Side-chain changes in a minibinder against hydroxysteroid 17-beta dehydrogenase 7

This site on mammalian hydroxysteroid 17-beta dehydrogenase 7 asks a binder to cover aliphatic and aromatic side chains while also satisfying the backbone hydrogen bonds of a strand and the charge of a nearby lysine. The starting design is an 81-residue minibinder. All structures and differences in binding described here come from prediction, not measurement.

Target sequence: MRKVVLITGASSGIGLALCKRLLAEDDELHLCLACRNRNKAEAVRASLLASHPTAEVTIVQVDISNLQSVFRASKELKQRFQRLDCIYLNAGIMPNPQLNIKALFFGLFSS

Starting binder: PPYLEVEYAGQTERVPLPPIGVEEKTADFELEDGDLVAVEMLVITDTDDQGRARAVAFGRPVPVDPDAPRPPGTAKVRLRN

Initially, binder Ala75 and Val77 pair with the backbone of target Leu89 and Ile87. Binder Phe58 lies against target Val62, Ile64 and Val70, and binder Asp46 forms a salt bridge with target Lys78. Each mutant is made from and compared with the reference, the best binder so far, and its changes are kept only where stated.

(1) R54Y replaces an arginine resting on target Lys78, and G59A adds a methyl group where the binder grazes target Thr8, Leu89 and Asn90. The mutant is predicted to bind far worse. It has no reliably modelled position on the target, so the cause is uncertain, although either the ring or the methyl could crowd the interface.

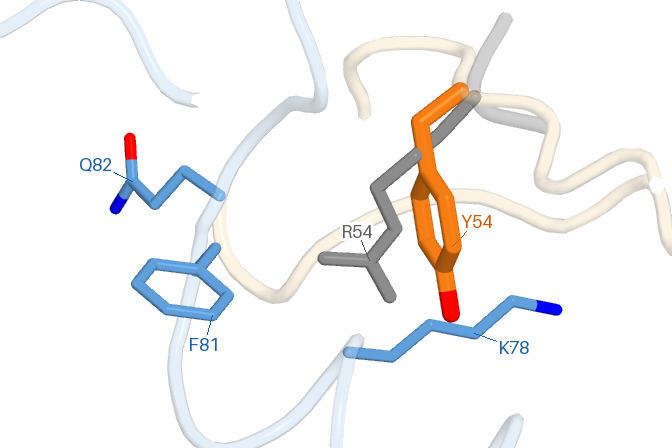
R54Y overlaid on the reference pose, with the old side chain gray, the new one orange and target Lys78, Phe81 and Gln82 blue. In every panel, a dashed line is a polar contact in that particular model; only those that persist from model to model count as bonds in the text.

(2) V22I alters a contact with target Phe71 and Leu108, D46E lengthens the partner of target Lys78, and T74I replaces a threonine that touches target Tyr88 and hydrogen-bonds to Asn90. This combination is inferior by the score. Binder Ile22 trades target Leu108 for Phe105, the salt bridge persists, and binder Ile74 loses the hydrogen bond but reaches target Ile14 and Leu18. Hydrogen bonds also appear elsewhere, so the contacts do not readily explain the decline.

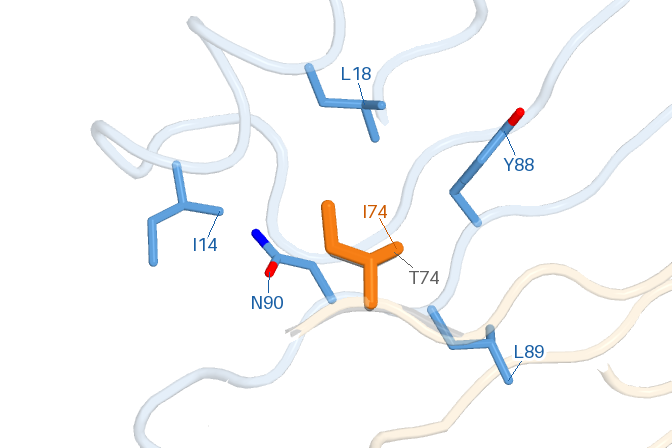
T74I beside target Ile14, Leu18, Tyr88 and Asn90.

(3) E24L removes a glutamate lying against target Ile101, while T74I again replaces the threonine at target Tyr88 and Asn90. Together they are predicted to destabilize the complex greatly. No dependable arrangement emerges. Binder position 24 may prefer a polar side chain, but its effect is not isolated.

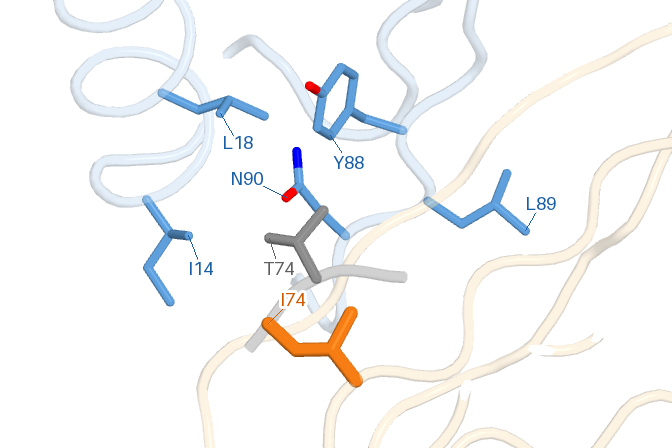
T74I on the reference pose, near target Ile14, Leu18, Tyr88 and Asn90.

(4) R54E and V56D introduce acids at positions touching target Lys78, the latter also touching Leu84. A57L enlarges an alanine that skims target Leu6, Ile87 and Leu89. The mutant is far inferior by the score and cannot be placed with confidence. Burying a carboxylate in place of valine plausibly costs more than the nearby lysine repays.

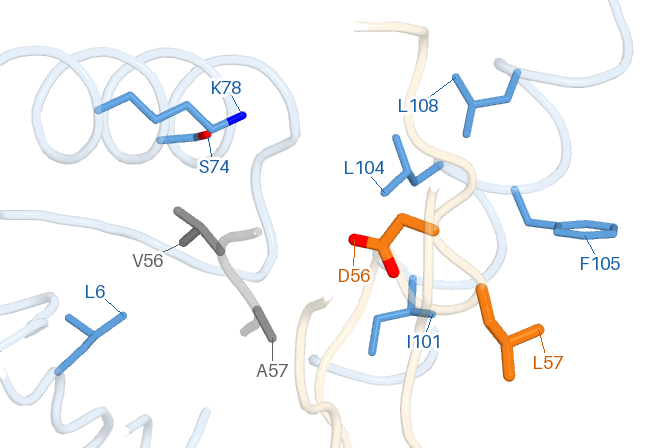
A57L and V56D on the reference pose, with target residues including Leu6, Ser74 and Lys78.

(5) D49L changes a loop residue marginally touching target Gln82, R54E reverses a charge beside target Lys78, and F58I removes the ring contacting target Val62, Ile64 and Val70. Binding is predicted to be much worse, and the geometry is unresolved. Isoleucine may underfill the space left by the ring, though the other changes could also contribute.

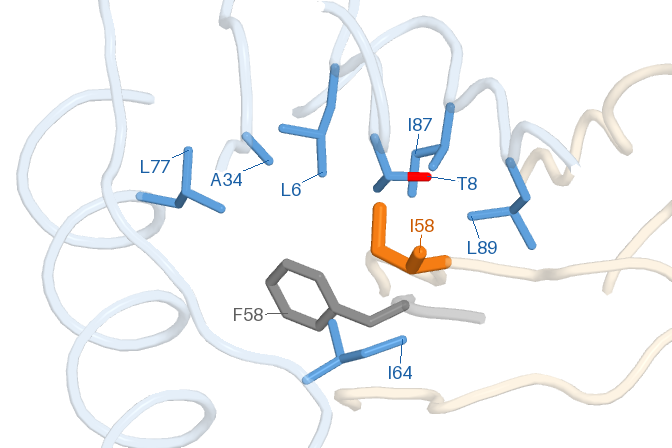
F58I on the reference pose, near target Ala34, Ile64, Leu77 and Leu89.

(6) T45Y enlarges a threonine at the fringe of target Lys78, and K76I replaces a lysine lying along target Cys86 and Tyr88. The pair is predicted to destabilize the complex severely. New contacts cannot be assigned. A bulky ring or a branched chain may fit poorly where the original residue was smaller or more flexible.

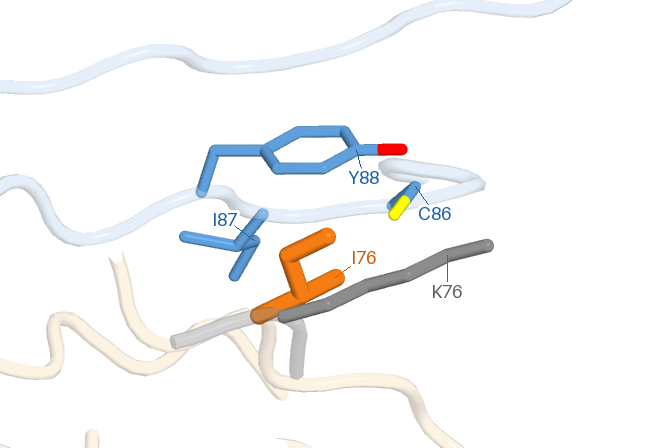
K76I on the reference pose, alongside target Cys86, Ile87 and Tyr88.

(7) R60T shortens an arginine in light contact with target Ile64, Leu89, Asn90, Pro97 and Gln98, and T74L removes the hydroxyl bonded to target Asn90. The result is far inferior by the score, with no trustworthy binding mode. Losing polar groups on both sides of this asparagine may be costly.

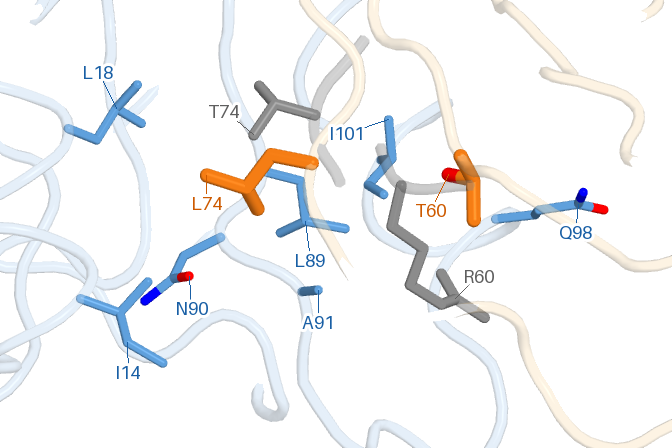
R60T and T74L with target residues including Ile14, Leu18, Asn90 and Gln98.

(8) E24L replaces the glutamate on target Ile101, and R60A truncates the arginine that brushes the target around Asn90 and Pro97. This mutant is predicted to bind much worse, and its placement is uncertain. Both positions have now featured in large losses with different partners, suggesting that long, charged side chains suit one or both.

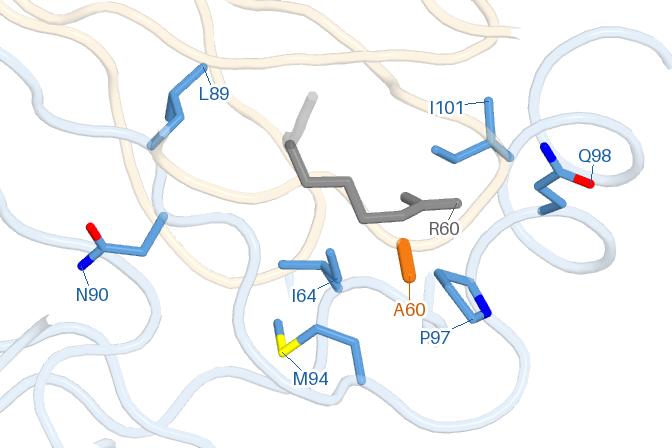
R60A on the reference pose, near target Ile64, Asn90, Pro97 and Gln98.

(9) V56I extends a valine touching target Lys78 and Leu84, and T74I replaces the threonine at target Tyr88 and Asn90. The mutant is predicted to bind better and becomes the reference. Binder Ile56 adds target Ser74 and Leu77 to its neighbours, while binder Ile74 adds Ile14 and Leu18. Binder Arg54 gains a hydrogen bond to the backbone of target Gln82, although those from binder positions 73 and 74 are lost. Broader nonpolar packing probably outweighs these losses. Since T74I also occurs in inferior mutants, any benefit from it can evidently be overridden.

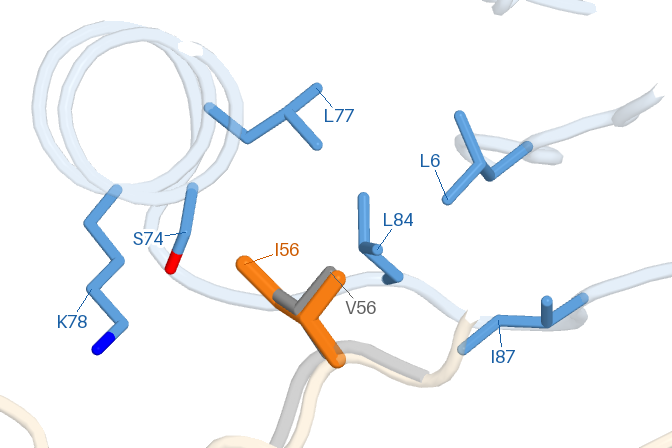
V56I among target Ser74, Leu77, Lys78 and Leu84.

(10) A57R puts a charge where alanine just reaches target Leu6, Ile87 and Leu89. R70P replaces a loop arginine on target Ala91, and R78Y a strand arginine on target Cys86. These changes are predicted to destabilize the complex strongly, leaving no credible docked structure. An arginine forced among aliphatic side chains is a plausible cause.

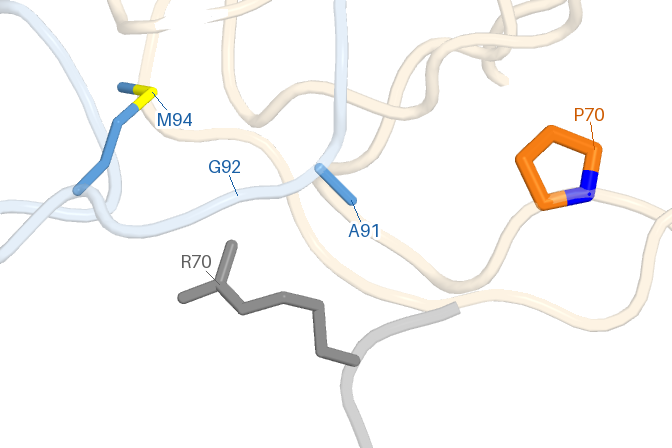
R70P on the reference pose, beside target Ala91, Gly92 and Met94.

(11) M41F changes the methionine against target Leu89, and R70I the arginine against target Ala91. By the score, the mutant is far inferior. Its interface cannot be modelled reliably, but a rigid ring may fail to fit where methionine can bend.

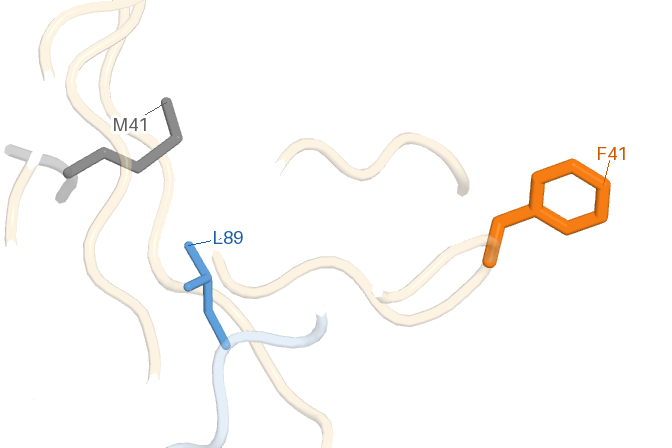
M41F on the reference pose, next to target Leu89.

(12) I56T places a hydroxyl at the position contacting target Ser74, Leu77, Lys78 and Leu84. A75G strips the methyl from a residue paired with the backbone of target Leu89. Much worse binding is predicted, without a well-defined complex. Threonine probably weakens the nonpolar packing, and glycine may loosen the pairing strand.

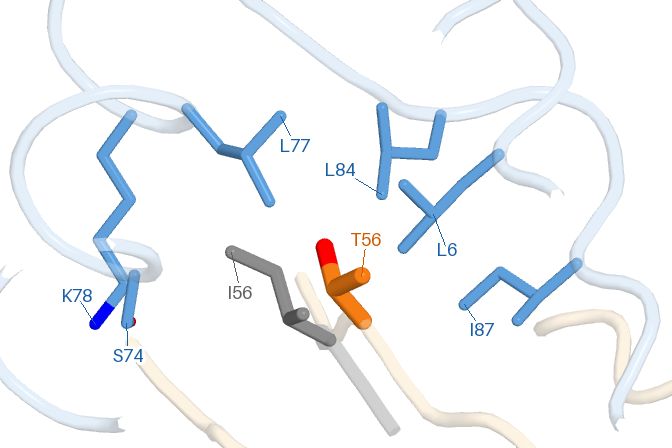
I56T on the reference pose, among target Ser74, Leu77, Lys78 and Leu84.

(13) I44L moves the branch point of a side chain touching target Ser74, and K76M removes the charge from one touching target Cys86 and Tyr88. The mutant is inferior by the score. Binder Leu44 shifts to target Val70 and Phe71, whereas binder Met76 keeps the lysine's partners. Altered shape or lost charge could be responsible, and the contacts do not settle which.

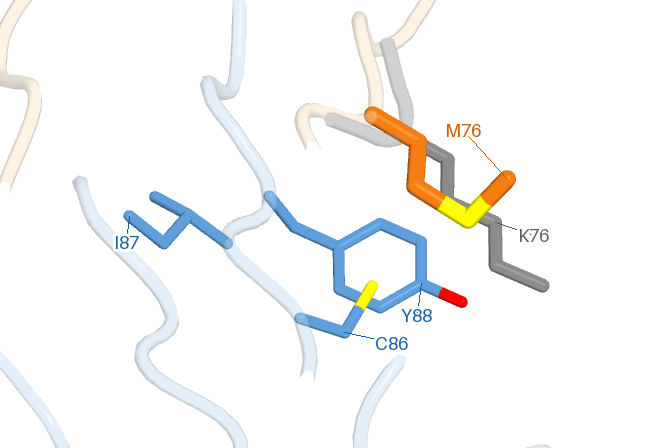
K76M alongside target Cys86, Ile87 and Tyr88.

(14) P2I changes a residue with no persistent target contact, and E24R reverses the charge of one that now only grazes target Ile101. The pair is predicted to stabilize the complex, and both enter the reference. Binder Ile2 stays off the interface, while binder Arg24 lies against target Phe105. Binder Arg60 and Val77 also gain packing with target Ala91 and Ile87, respectively. Arginine suits an aromatic neighbour and, unlike the leucine tried earlier, remains well solvated, which may explain the gain. A contribution from P2I cannot be excluded.

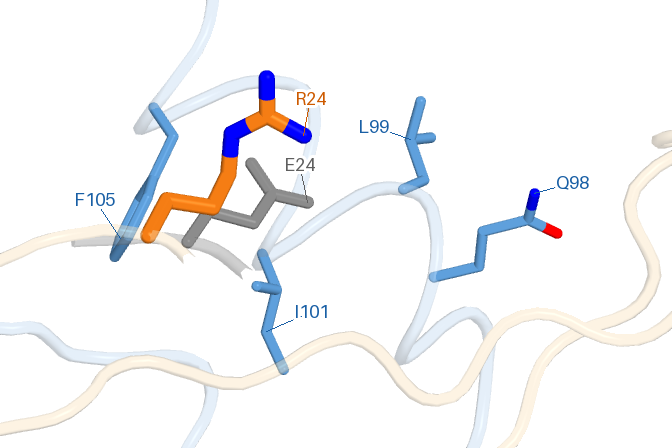
E24R near target Gln98, Leu99, Ile101 and Phe105.

(15) Q50D and A53P alter residues without lasting target contacts, and R70P replaces an arginine now skimming target Ile93, Met94, Pro95 and Pro97. Superior by the score, this mutant becomes the reference. None of the new residues engages the target consistently, so contacts do not explain the improvement, although proline may stiffen the binder usefully. R70P is tolerated here, which points toward A57R or R78Y as the difficulty in mutant 10.

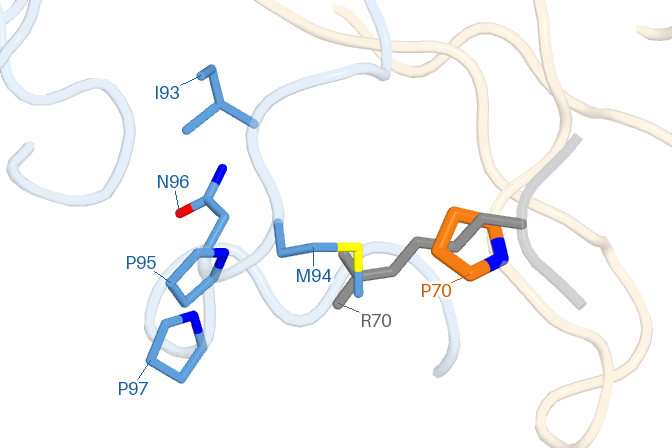
R70P beside target residues Ile93 through Pro97.

(16) D28N neutralizes a residue off the interface, and R78Y replaces the arginine on target Cys86. R54M replaces an arginine that rests on target Lys78 and Arg83 and hydrogen-bonds to the backbone of Phe81 and Gln82. The mutant is predicted to bind far worse. Binder Tyr78 still touches target Cys86, but binder Met54 retains only Lys78. Binder Asp48 loses its packing and Asp49 its backbone hydrogen bond with target Gln82, and binder Ile44 moves from target Phe71 to Ser74. Disruption of the polar network around the guanidinium group is the likeliest cause.

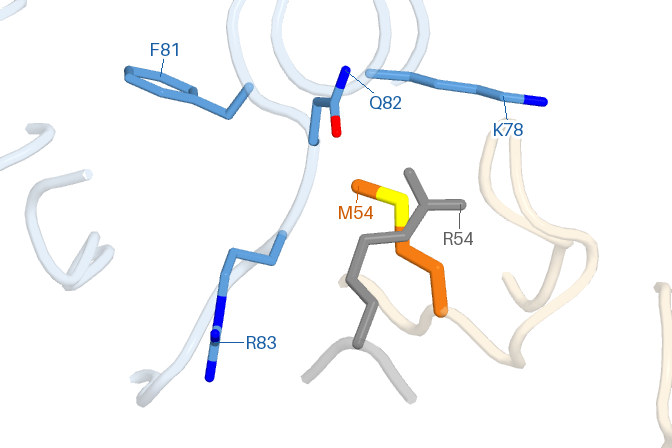
R54M with target Lys78, Phe81, Gln82 and Arg83.

(17) A38N and P66W change residues that make no regular target contact, and V62M lengthens a binder valine touching target Ile101. The set is predicted to destabilize the complex greatly. No convincing bound structure is available to explain this, but crowding at binder position 62 or a disturbed binder fold is possible.

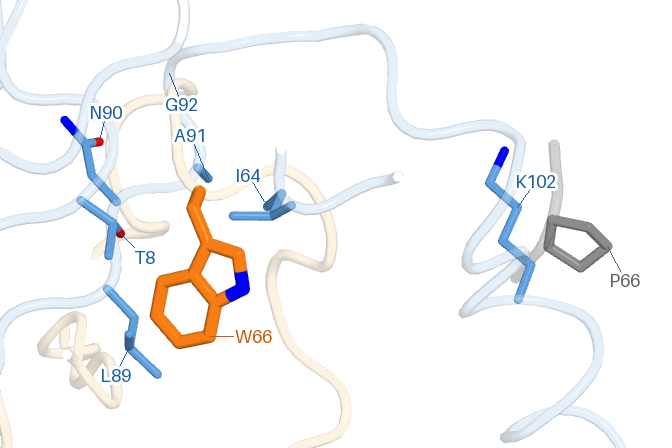
P66W on the reference pose, with target residues including Asn90, Ala91, Gly92 and Lys102.

The best design overall is mutant 15, which carries P2I, E24R, Q50D, A53P, V56I, R70P and T74I. It is predicted to bind far better than the starting design, and its interface is modelled with confidence.

Final binder: PIYLEVEYAGQTERVPLPPIGVERKTADFELEDGDLVAVEMLVITDTDDDGRPRAIAFGRPVPVDPDAPPPPGIAKVRLRN

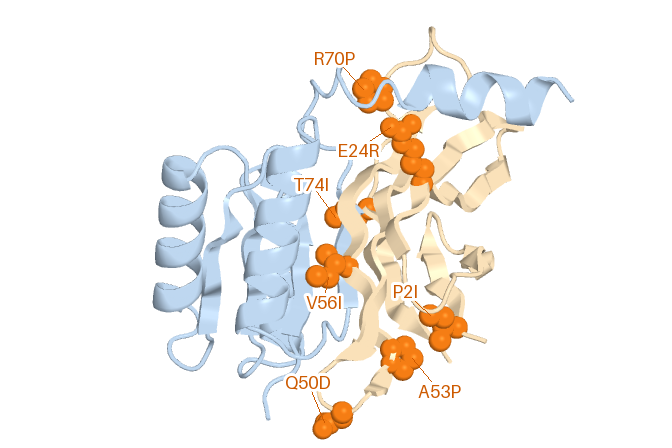
The final complex, with the target pale blue, the binder pale orange and side chains that differ from the start as orange spheres.

The predictions favor a binder that pairs with the target strand and surrounds that pairing with closely fitted nonpolar side chains. Binder Ala75 and Val77 supply the backbone bonds, with flexible Met41 on target Leu89 and aromatic Phe58 on target Val62, Ile64 and Val70. Isoleucine is favored at binder position 56, against target Leu77 and Leu84, together with isoleucine at 74, against target Ile14, Leu18 and Tyr88.

For the polar part of the site, the favored design has acids at binder positions 46 and 48, opposite target Lys78 and Arg83, and Asp49 bonded to target Gln82. Binder Arg54 donates hydrogen bonds to the backbone of target Phe81 and Gln82, and binder Arg60 to that of Met94. Lysine at binder position 76 and arginine at 24 are also favored, although binder Glu40 is the residue covering target Phe105 in the final model.

The predictions disfavor mutants that replace binder Arg54, Arg60 or Lys76, make position 56 polar, shrink Phe58, put leucine at 24, or add bulk at 41, 45, 57 or 59. Because every mutant combines changes, these preferences for individual positions remain inferences.